The target is a TIGR01244 family phosphatase from Pseudomonadota, possibly one domain of the full protein.

Target sequence: MKIVEVTSRVAVSEQVGLADVPAIAAAGFKVLINNRPDGEAPGQPTSAEFAAAAAENGLKYVYYPVNGMNFPGPDLPALAAAFDNAEGPVLAFCRSGTRSINLWLATRSAEDMPVALRRARSLGYDLSFIGQR

The starting binder is a nanobody, numbered sequentially along its chain: QVQLQESGGGLVQAGGSLRLSCAASGSISNMLFVTWYRQAPGKQREWVATMRRDGRTAYASSVEGRFTLSRDNAKNTVYLQMNSLKPEDTAVYYCNLVLRGDEYWGQGTQVTVSS

In silico complex, binder last:
């Protein structure tokens, strides 16, 4: 798994495997956020499988699936709490990490947005989901 | 580019010990974490142990108390000390290094534990 640190508390990645979940926990992550809807690709592990693996490894698991039709999802305050109120570092994933970093940006306050945007741009992500270029 | 090379595998009797090495061609001081996995014939890859950048370690329950991770930053090498080996530990052992934005795998080293 390729992990991109966005802040000291938040990282994003491409699709992770079920076998990666113990290593994610051992690396010190406390929350695993899955932003990829079930059924996007053949062989994609289901949210239920990730929930079970996370539970076995003491990770909090959050399923918050988005695509172009429903971005930024139904409950941004709950997602913001998952990012901000975690007991330690958060790892969010989708297919490439792009949806996950755009969701993180969507949860930022107006005060924090300029700094958060600069960080996401410096990492080279496509920010079109939140209407930025 | 970082290259990883595992070594130290071999044949050992049950109850014996082996020390695996994972040598990197570049600095490991900036790693996010390094992980040992193992894969026995016909089985899925299994997590064994992980060391974080700050040196904290975690182990699979099947190896806890018997296996110990350590590192030598000057040699860019991570070690897996495997004690009290069991036939169930027989597998190819793989080193996986996660850097910021990059991931590297070694080729694997065979460990065979005879009864």
């Amino acid at each position: 798994m390729k992990i991109v640190e966005v802040t000291s508390r938040v990282a994003v990645s491409e699709q992770v495997g079920l076998a990666d979940v113990p290593a994610i926990a051992a690396a010190g992550f406390k929350v695993l956020i899955n932003n990829r809807p079930d059924g996007e690709a053949p062989g994609q592990p289901t949210s239920a499988e990730f929930a079970a693996a996370a539970a076995e490894n003491g990770l909090k698991y959050v399923y918050y699936p988005v695509n172009g039709m429903n971005f930024p999802g139904p409950d941004l305050p709950a997602l913001a709490a998952a990012f901000d109120n975690a007991e330690g570092p958060v790892l969010a994933f989708c297919r490439s990490g792009t949806r996950s970093i755009n969701l993180w940006l969507a949860t930022r306050s107006a005060e924090d947005m300029p700094v958060a945007l600069r960080r996401a741009r410096s990492l080279g992500y496509d920010l079109s989901f939140i209407g930025q270029r | 580019q970082v290259q990883l090379q595992e070594s130290g595998g071999g044949l050992v009797q049950a109850g014996g010990s082996l020390r695996l090495s994972c040598a990197a061609s570049g600095s490991i001081s900036n790693m996010l974490f390094v992980t040992w996995y193992r894969q026995a014939p016909g089985k899925q890859r299994e997590w064994v142990a992980t060391m974080r950048r700050d040196g904290r370690t975690a182990y699979a329950s099947s190896v806890e108390g018997r296996f110990t991770l350590s590192r030598d930053n000057a040699k860019n090498t991570v070690y897996l000390q495997m004690n009290s080996l069991k036939p169930e530990d027989t597998a190819v052992y793989y080193c996986n290094l996660v850097l910021r934005g990059d991931e590297y795998w070694g080729q694997g080293t065979q460990v065979t534990v005879s009864s």

The site on the target spans the N-terminal Met1 and Lys2, the strand from Ile3 to Glu5, a helical face from Ala19 to Ala27, and the loop at Gly28 and Phe29. All structures and outcomes here are computed predictions, and real binding may differ. Each trial edits the best binder so far, the incumbent, and is compared with it.

What happens with p.Arg52Phe in CDR2 and p.Gly101Tyr in CDR3?

Result: Predicted affinity is much lower. Arg52 packs against the target's Ala27, and Gly101 makes a backbone-to-backbone hydrogen bond with its Ile3. With both rings present, the model cannot place the binder reliably. Either might crowd the interface.

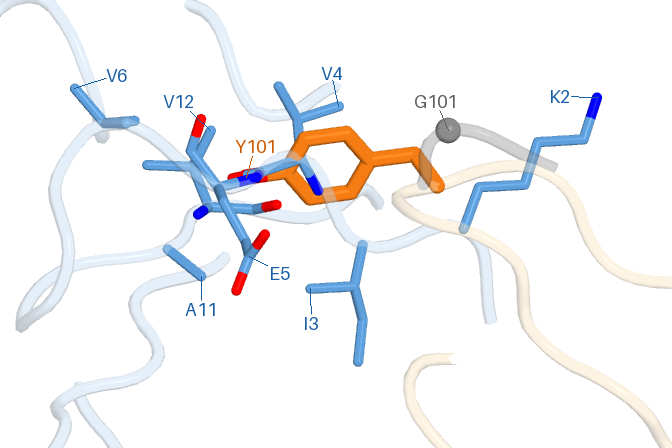
p.Gly101Tyr, overlaid on the incumbent's pose near target Ile3 to Glu5, with the old side chain gray, the new orange and target residues blue. Throughout, dashed lines are the polar contacts of just the one model drawn; the text counts only contacts that most of the models share.

How does p.Phe33Ile, in CDR1, fare?

Result: The variant is expected to be a far weaker binder. Phe33 touches the target's Met1, Ile3 and Ala27, linking the N-terminus to the helix. Isoleucine leaves the pose uncertain, perhaps because it is too compact to span that greasy patch.

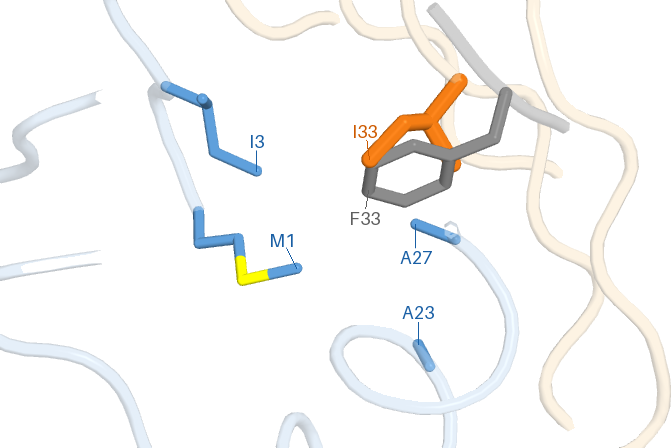
p.Phe33Ile with target Met1, Ile3, Ala23 and Ala27.

What does p.Gly101Glu do in CDR3?

Result: Predicted affinity is about unchanged, and the incumbent stays. In place of glycine's backbone bond to target Ile3, glutamate forms a salt bridge with target Arg119 and packs against Leu123. The binder's Arg100 gains a backbone bond to Glu5 and its Glu103 touches Lys2, but its Leu32 loses Ile3. Gains and losses seem to cancel.

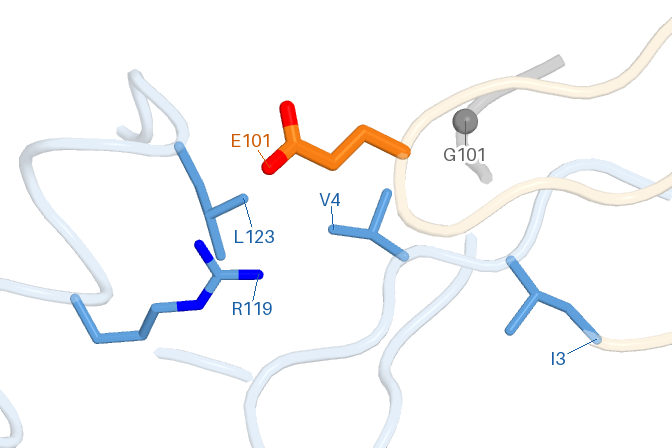
p.Gly101Glu with target Ile3, Val4, Arg119 and Leu123.

And p.Arg53Gly, in CDR2?

Result: By the model, this variant is less likely to bind. Arg53 forms a salt bridge with the target's Glu5, whereas glycine makes no lasting contact. A new contact between binder Glu103 and target Lys2 apparently cannot repay the lost charge pair.

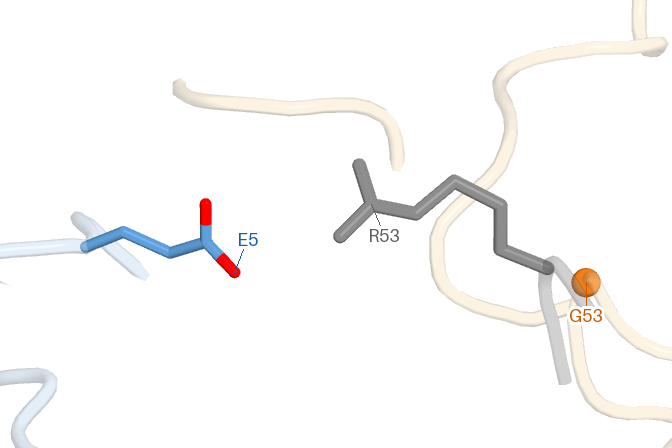
p.Arg53Gly with target Glu5.

What follows from p.Leu32Thr in CDR1?

Result: A much weaker binder is expected. Leu32 rests against the target's Ile3 and Glu5, and with threonine no dependable pose emerges. Shorter and more polar, threonine probably covers the strand poorly.

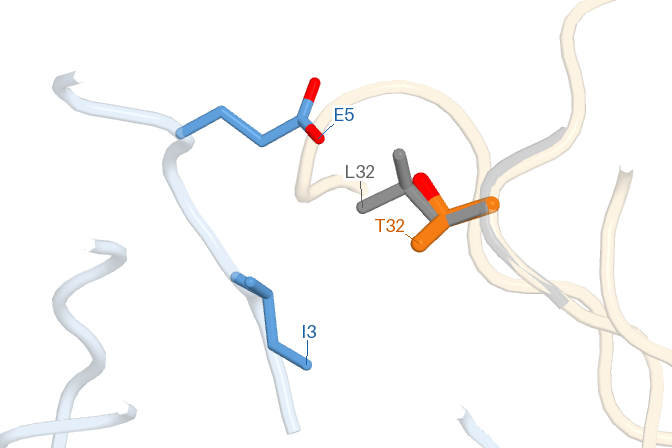
p.Leu32Thr, overlaid on the incumbent's pose, with target Ile3 and Glu5.

What about p.Phe33His in CDR1?

Result: Binding is far less likely, by the model. Phenylalanine's contacts with target Met1, Ile3 and Ala27 give way to an uncertain placement. Histidine keeps a flat ring, but a smaller, polar one, which seems ill suited to these nonpolar neighbours.

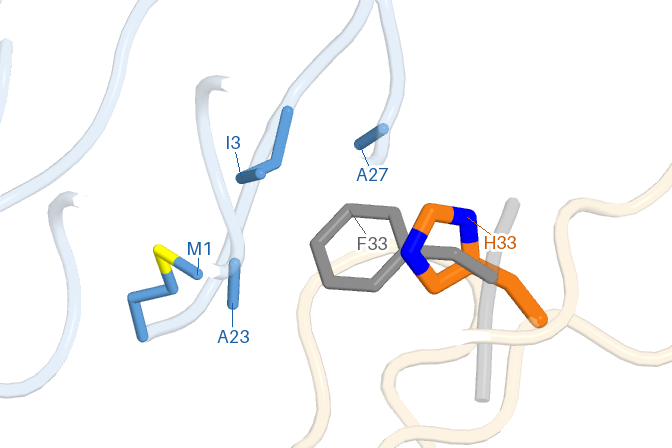
p.Phe33His, overlaid on the incumbent's pose, with target Met1, Ile3, Ala23 and Ala27.

How does p.Phe33Leu compare at the same position?

Result: Predicted affinity is much lower. Leucine is hydrophobic, yet the model finds no convincing pose for it on the target's Met1, Ile3 and Ala27. Together, the three substitutions suggest that this patch needs a ring both broad and nonpolar.

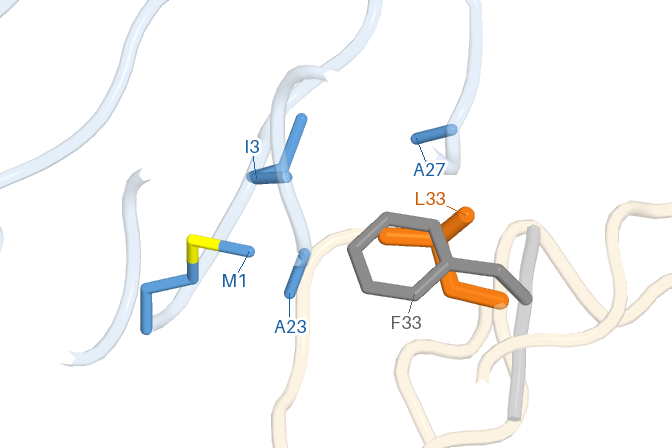
p.Phe33Leu with target Met1, Ile3, Ala23 and Ala27.

What if p.Leu32Ile accompanies p.Phe33Leu in CDR1?

Result: The pair is expected to bind far more weakly. Both original residues lean on the target's Ile3, and the variant cannot be docked with confidence. Since p.Phe33Leu does this alone, we learn only that Ile32 does not rescue it.

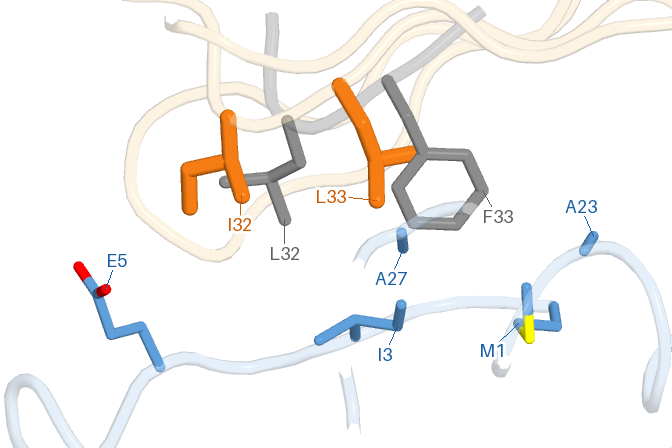
p.Phe33Leu and p.Leu32Ile with target Met1, Ile3, Glu5, Ala23 and Ala27.

What comes of p.Leu99Ser in CDR3?

Result: Predicted affinity is higher, and this variant becomes the incumbent. Leucine and serine both only graze the target's Ile3, so contacts do not explain the gain. A small polar residue may simply suit the loop better.

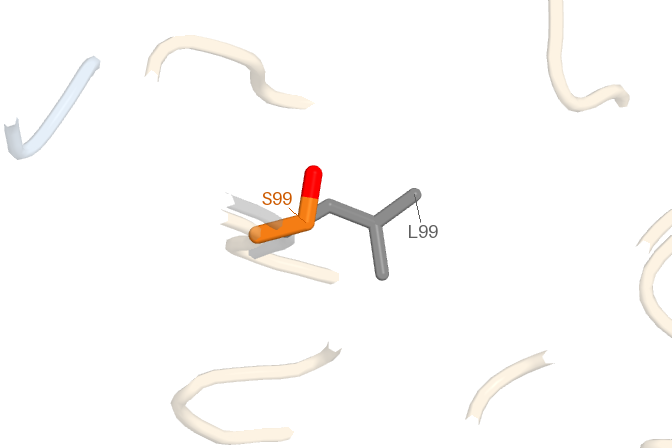
p.Leu99Ser, with no target residue close enough to be drawn.

How do p.Leu32Ile in CDR1 and p.Arg52Tyr in CDR2 fare together?

Result: The model makes this variant much less likely to bind. In the incumbent, Leu32 covers target Ile3 and Glu5, while Arg52 packs against Ala27 and hydrogen-bonds to the backbone of Ala26. The pose becomes uncertain, and altered branching at 32 or the loss of arginine could be responsible.

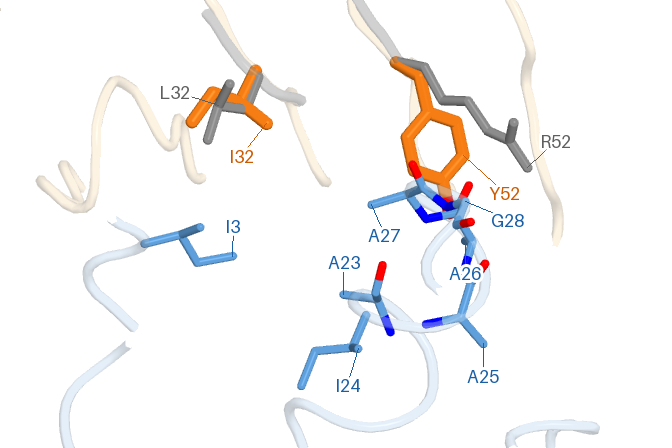
p.Arg52Tyr and p.Leu32Ile, overlaid on the incumbent's pose, with target Ile3 and Ala23 to Gly28.

What does p.Glu103Arg do in CDR3?

Result: It is expected to give a far weaker binder. Glu103 packs against the target's Met1 and hydrogen-bonds to its backbone, whereas arginine yields no reliable pose. A positive charge is plausibly unwelcome beside the amino terminus and Lys2.

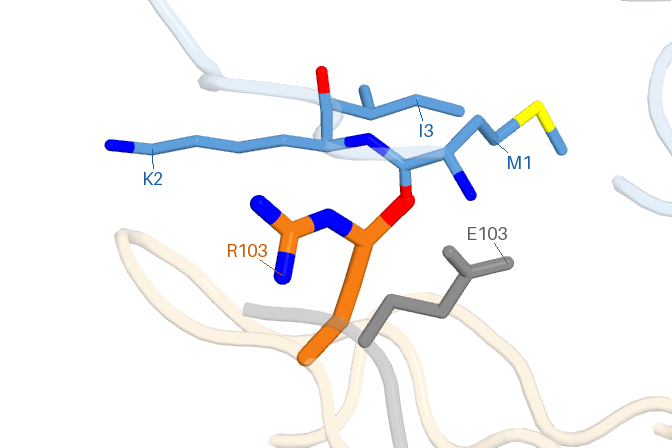
p.Glu103Arg with target Met1, Lys2 and Ile3.

What about p.Arg56Lys in CDR2 with p.Glu103Ser in CDR3?

Result: Predicted affinity is much lower. Neither residue at 56 holds a contact with the target. Ser103 keeps the hydrogen bond to target Met1 but loses the packing, while binder Tyr37 gains a hydrogen bond to target Asp20. Losing glutamate's reach and charge is the likelier cause, though this trial does not isolate it.

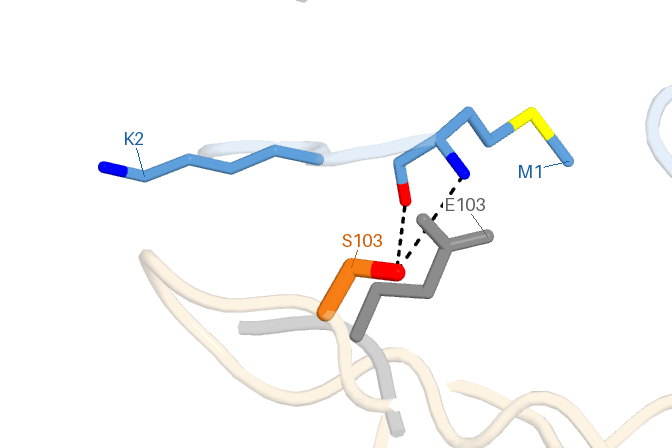
p.Glu103Ser with target Met1 and Lys2.

What follows from p.Ala58Glu in CDR2 with p.Gly101Trp in CDR3?

Result: By the model, binding is far less likely. Ala58 touches the target's Ala26 and Gly101 bonds to its Ile3, but the variant has no trustworthy placement. Both trials with a ring at 101 suggest crowding, yet each includes a second edit.

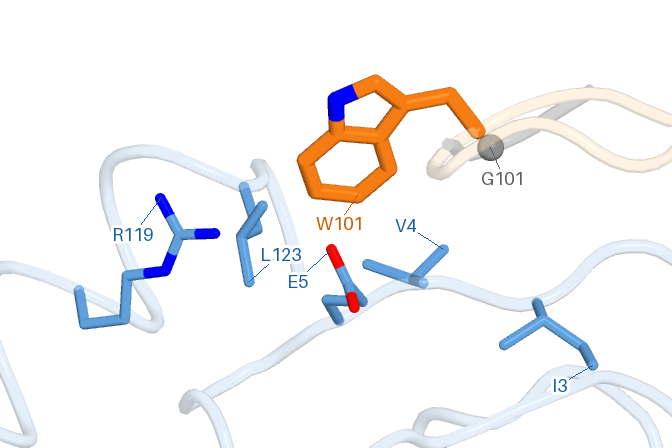
p.Gly101Trp, overlaid on the incumbent's pose, with target Ile3 to Glu5, Arg119 and Leu123.

And p.Arg52Val, in CDR2?

Result: Predicted affinity is far lower. Arginine meets the end of the target's helix at Ala26 and Ala27, and valine leaves the pose unresolved. Like the aromatic replacements, it lacks the long, flexible hydrogen-bond donor that seems to suit exposed backbone carbonyls there.

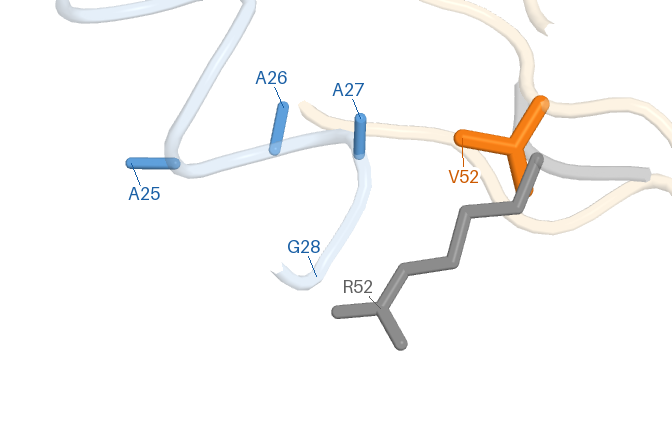
p.Arg52Val with target Ala25 to Gly28.

What happens with p.Ala58Lys in CDR2 and p.Val98Ile in CDR3?

Result: The variant is expected to be a stronger binder, and both edits enter the incumbent. Lys58 packs against target Ala26, as alanine does. Ile98 keeps valine's contact with target Ile3 and also reaches Met1. Its extra carbon may fill the nonpolar patch better, but neither edit can be credited alone.

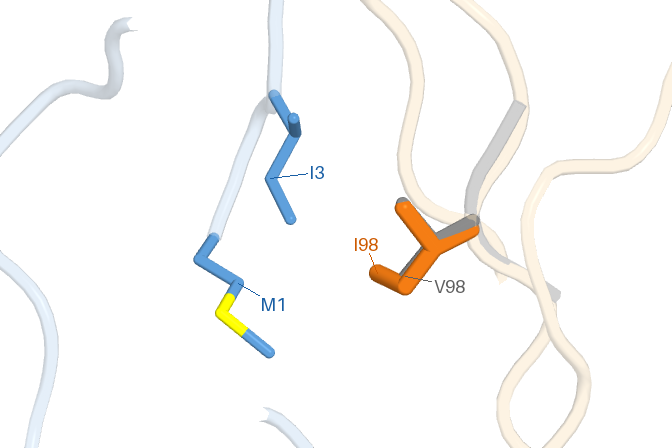
p.Val98Ile with target Met1 and Ile3.

What does p.Arg100Asn do in CDR3?

Result: Predicted affinity is higher, so Asn100 joins the incumbent. Arg100 forms a salt bridge with the target's Glu5, whereas asparagine packs against that residue and hydrogen-bonds to its backbone. With binder Arg53 already pairing with the charge, a short backbone partner may be worth more than a second arginine.

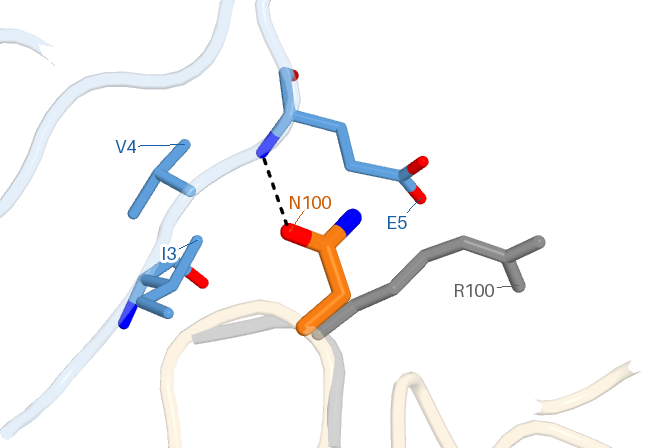
p.Arg100Asn with target Ile3, Val4 and Glu5.

How does p.Arg53Leu, in CDR2, fare?

Result: A much weaker binder is expected. The salt bridge to target Glu5 disappears, and leucine makes no stable contact. As with glycine, the missing positive charge is the probable cause.

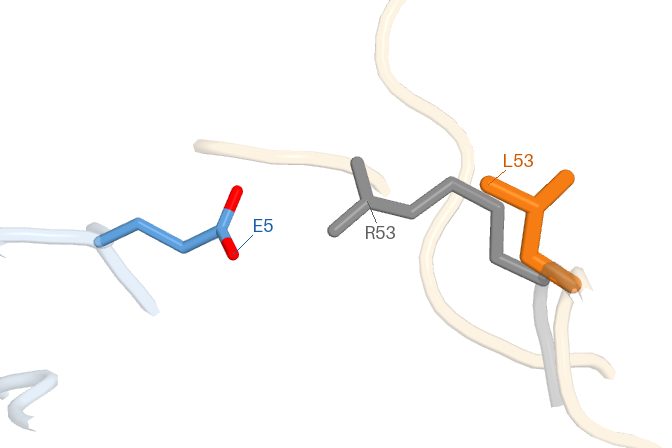
p.Arg53Leu with target Glu5.

The best design overall carries p.Ala58Lys, p.Val98Ile, p.Leu99Ser and p.Arg100Asn. Its predicted affinity is far higher than the starting binder's, and its interface is modelled with confidence, though here Ile98 packs against target Ile3 alone.

Final sequence: QVQLQESGGGLVQAGGSLRLSCAASGSISNMLFVTWYRQAPGKQREWVATMRRDGRTKYASSVEGRFTLSRDNAKNTVYLQMNSLKPEDTAVYYCNLISNGDEYWGQGTQVTVSS

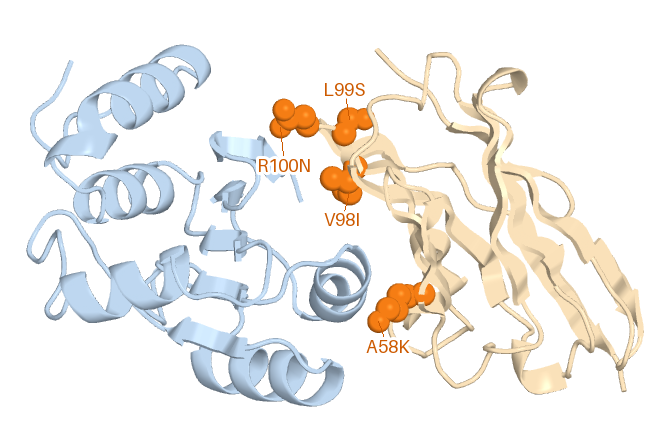
The whole final complex, target pale blue and binder pale orange, with side chains that differ from the start as orange spheres.

What, then, does this target want? The predictions favor nonpolar cover for its Met1, Ile3 and Ala27, supplied by the binder's Phe33 ring with Leu32 and Ile98 alongside. On the helix, they favor long, polar Arg52, with Trp47, Thr50 and Lys58 packing against target Ala26. Along the target's N-terminal stretch, they favor a positive Arg53 opposite Glu5 and backbone hydrogen bonds from Asn100, Gly101 and acidic Glu103, with a small serine at 99.

They argue against smaller or more polar residues at binder position 33, threonine at 32, removing the arginine at 52 or 53, and a positive charge at 103. Position 101 tolerates glutamate, but large rings there remain suspect.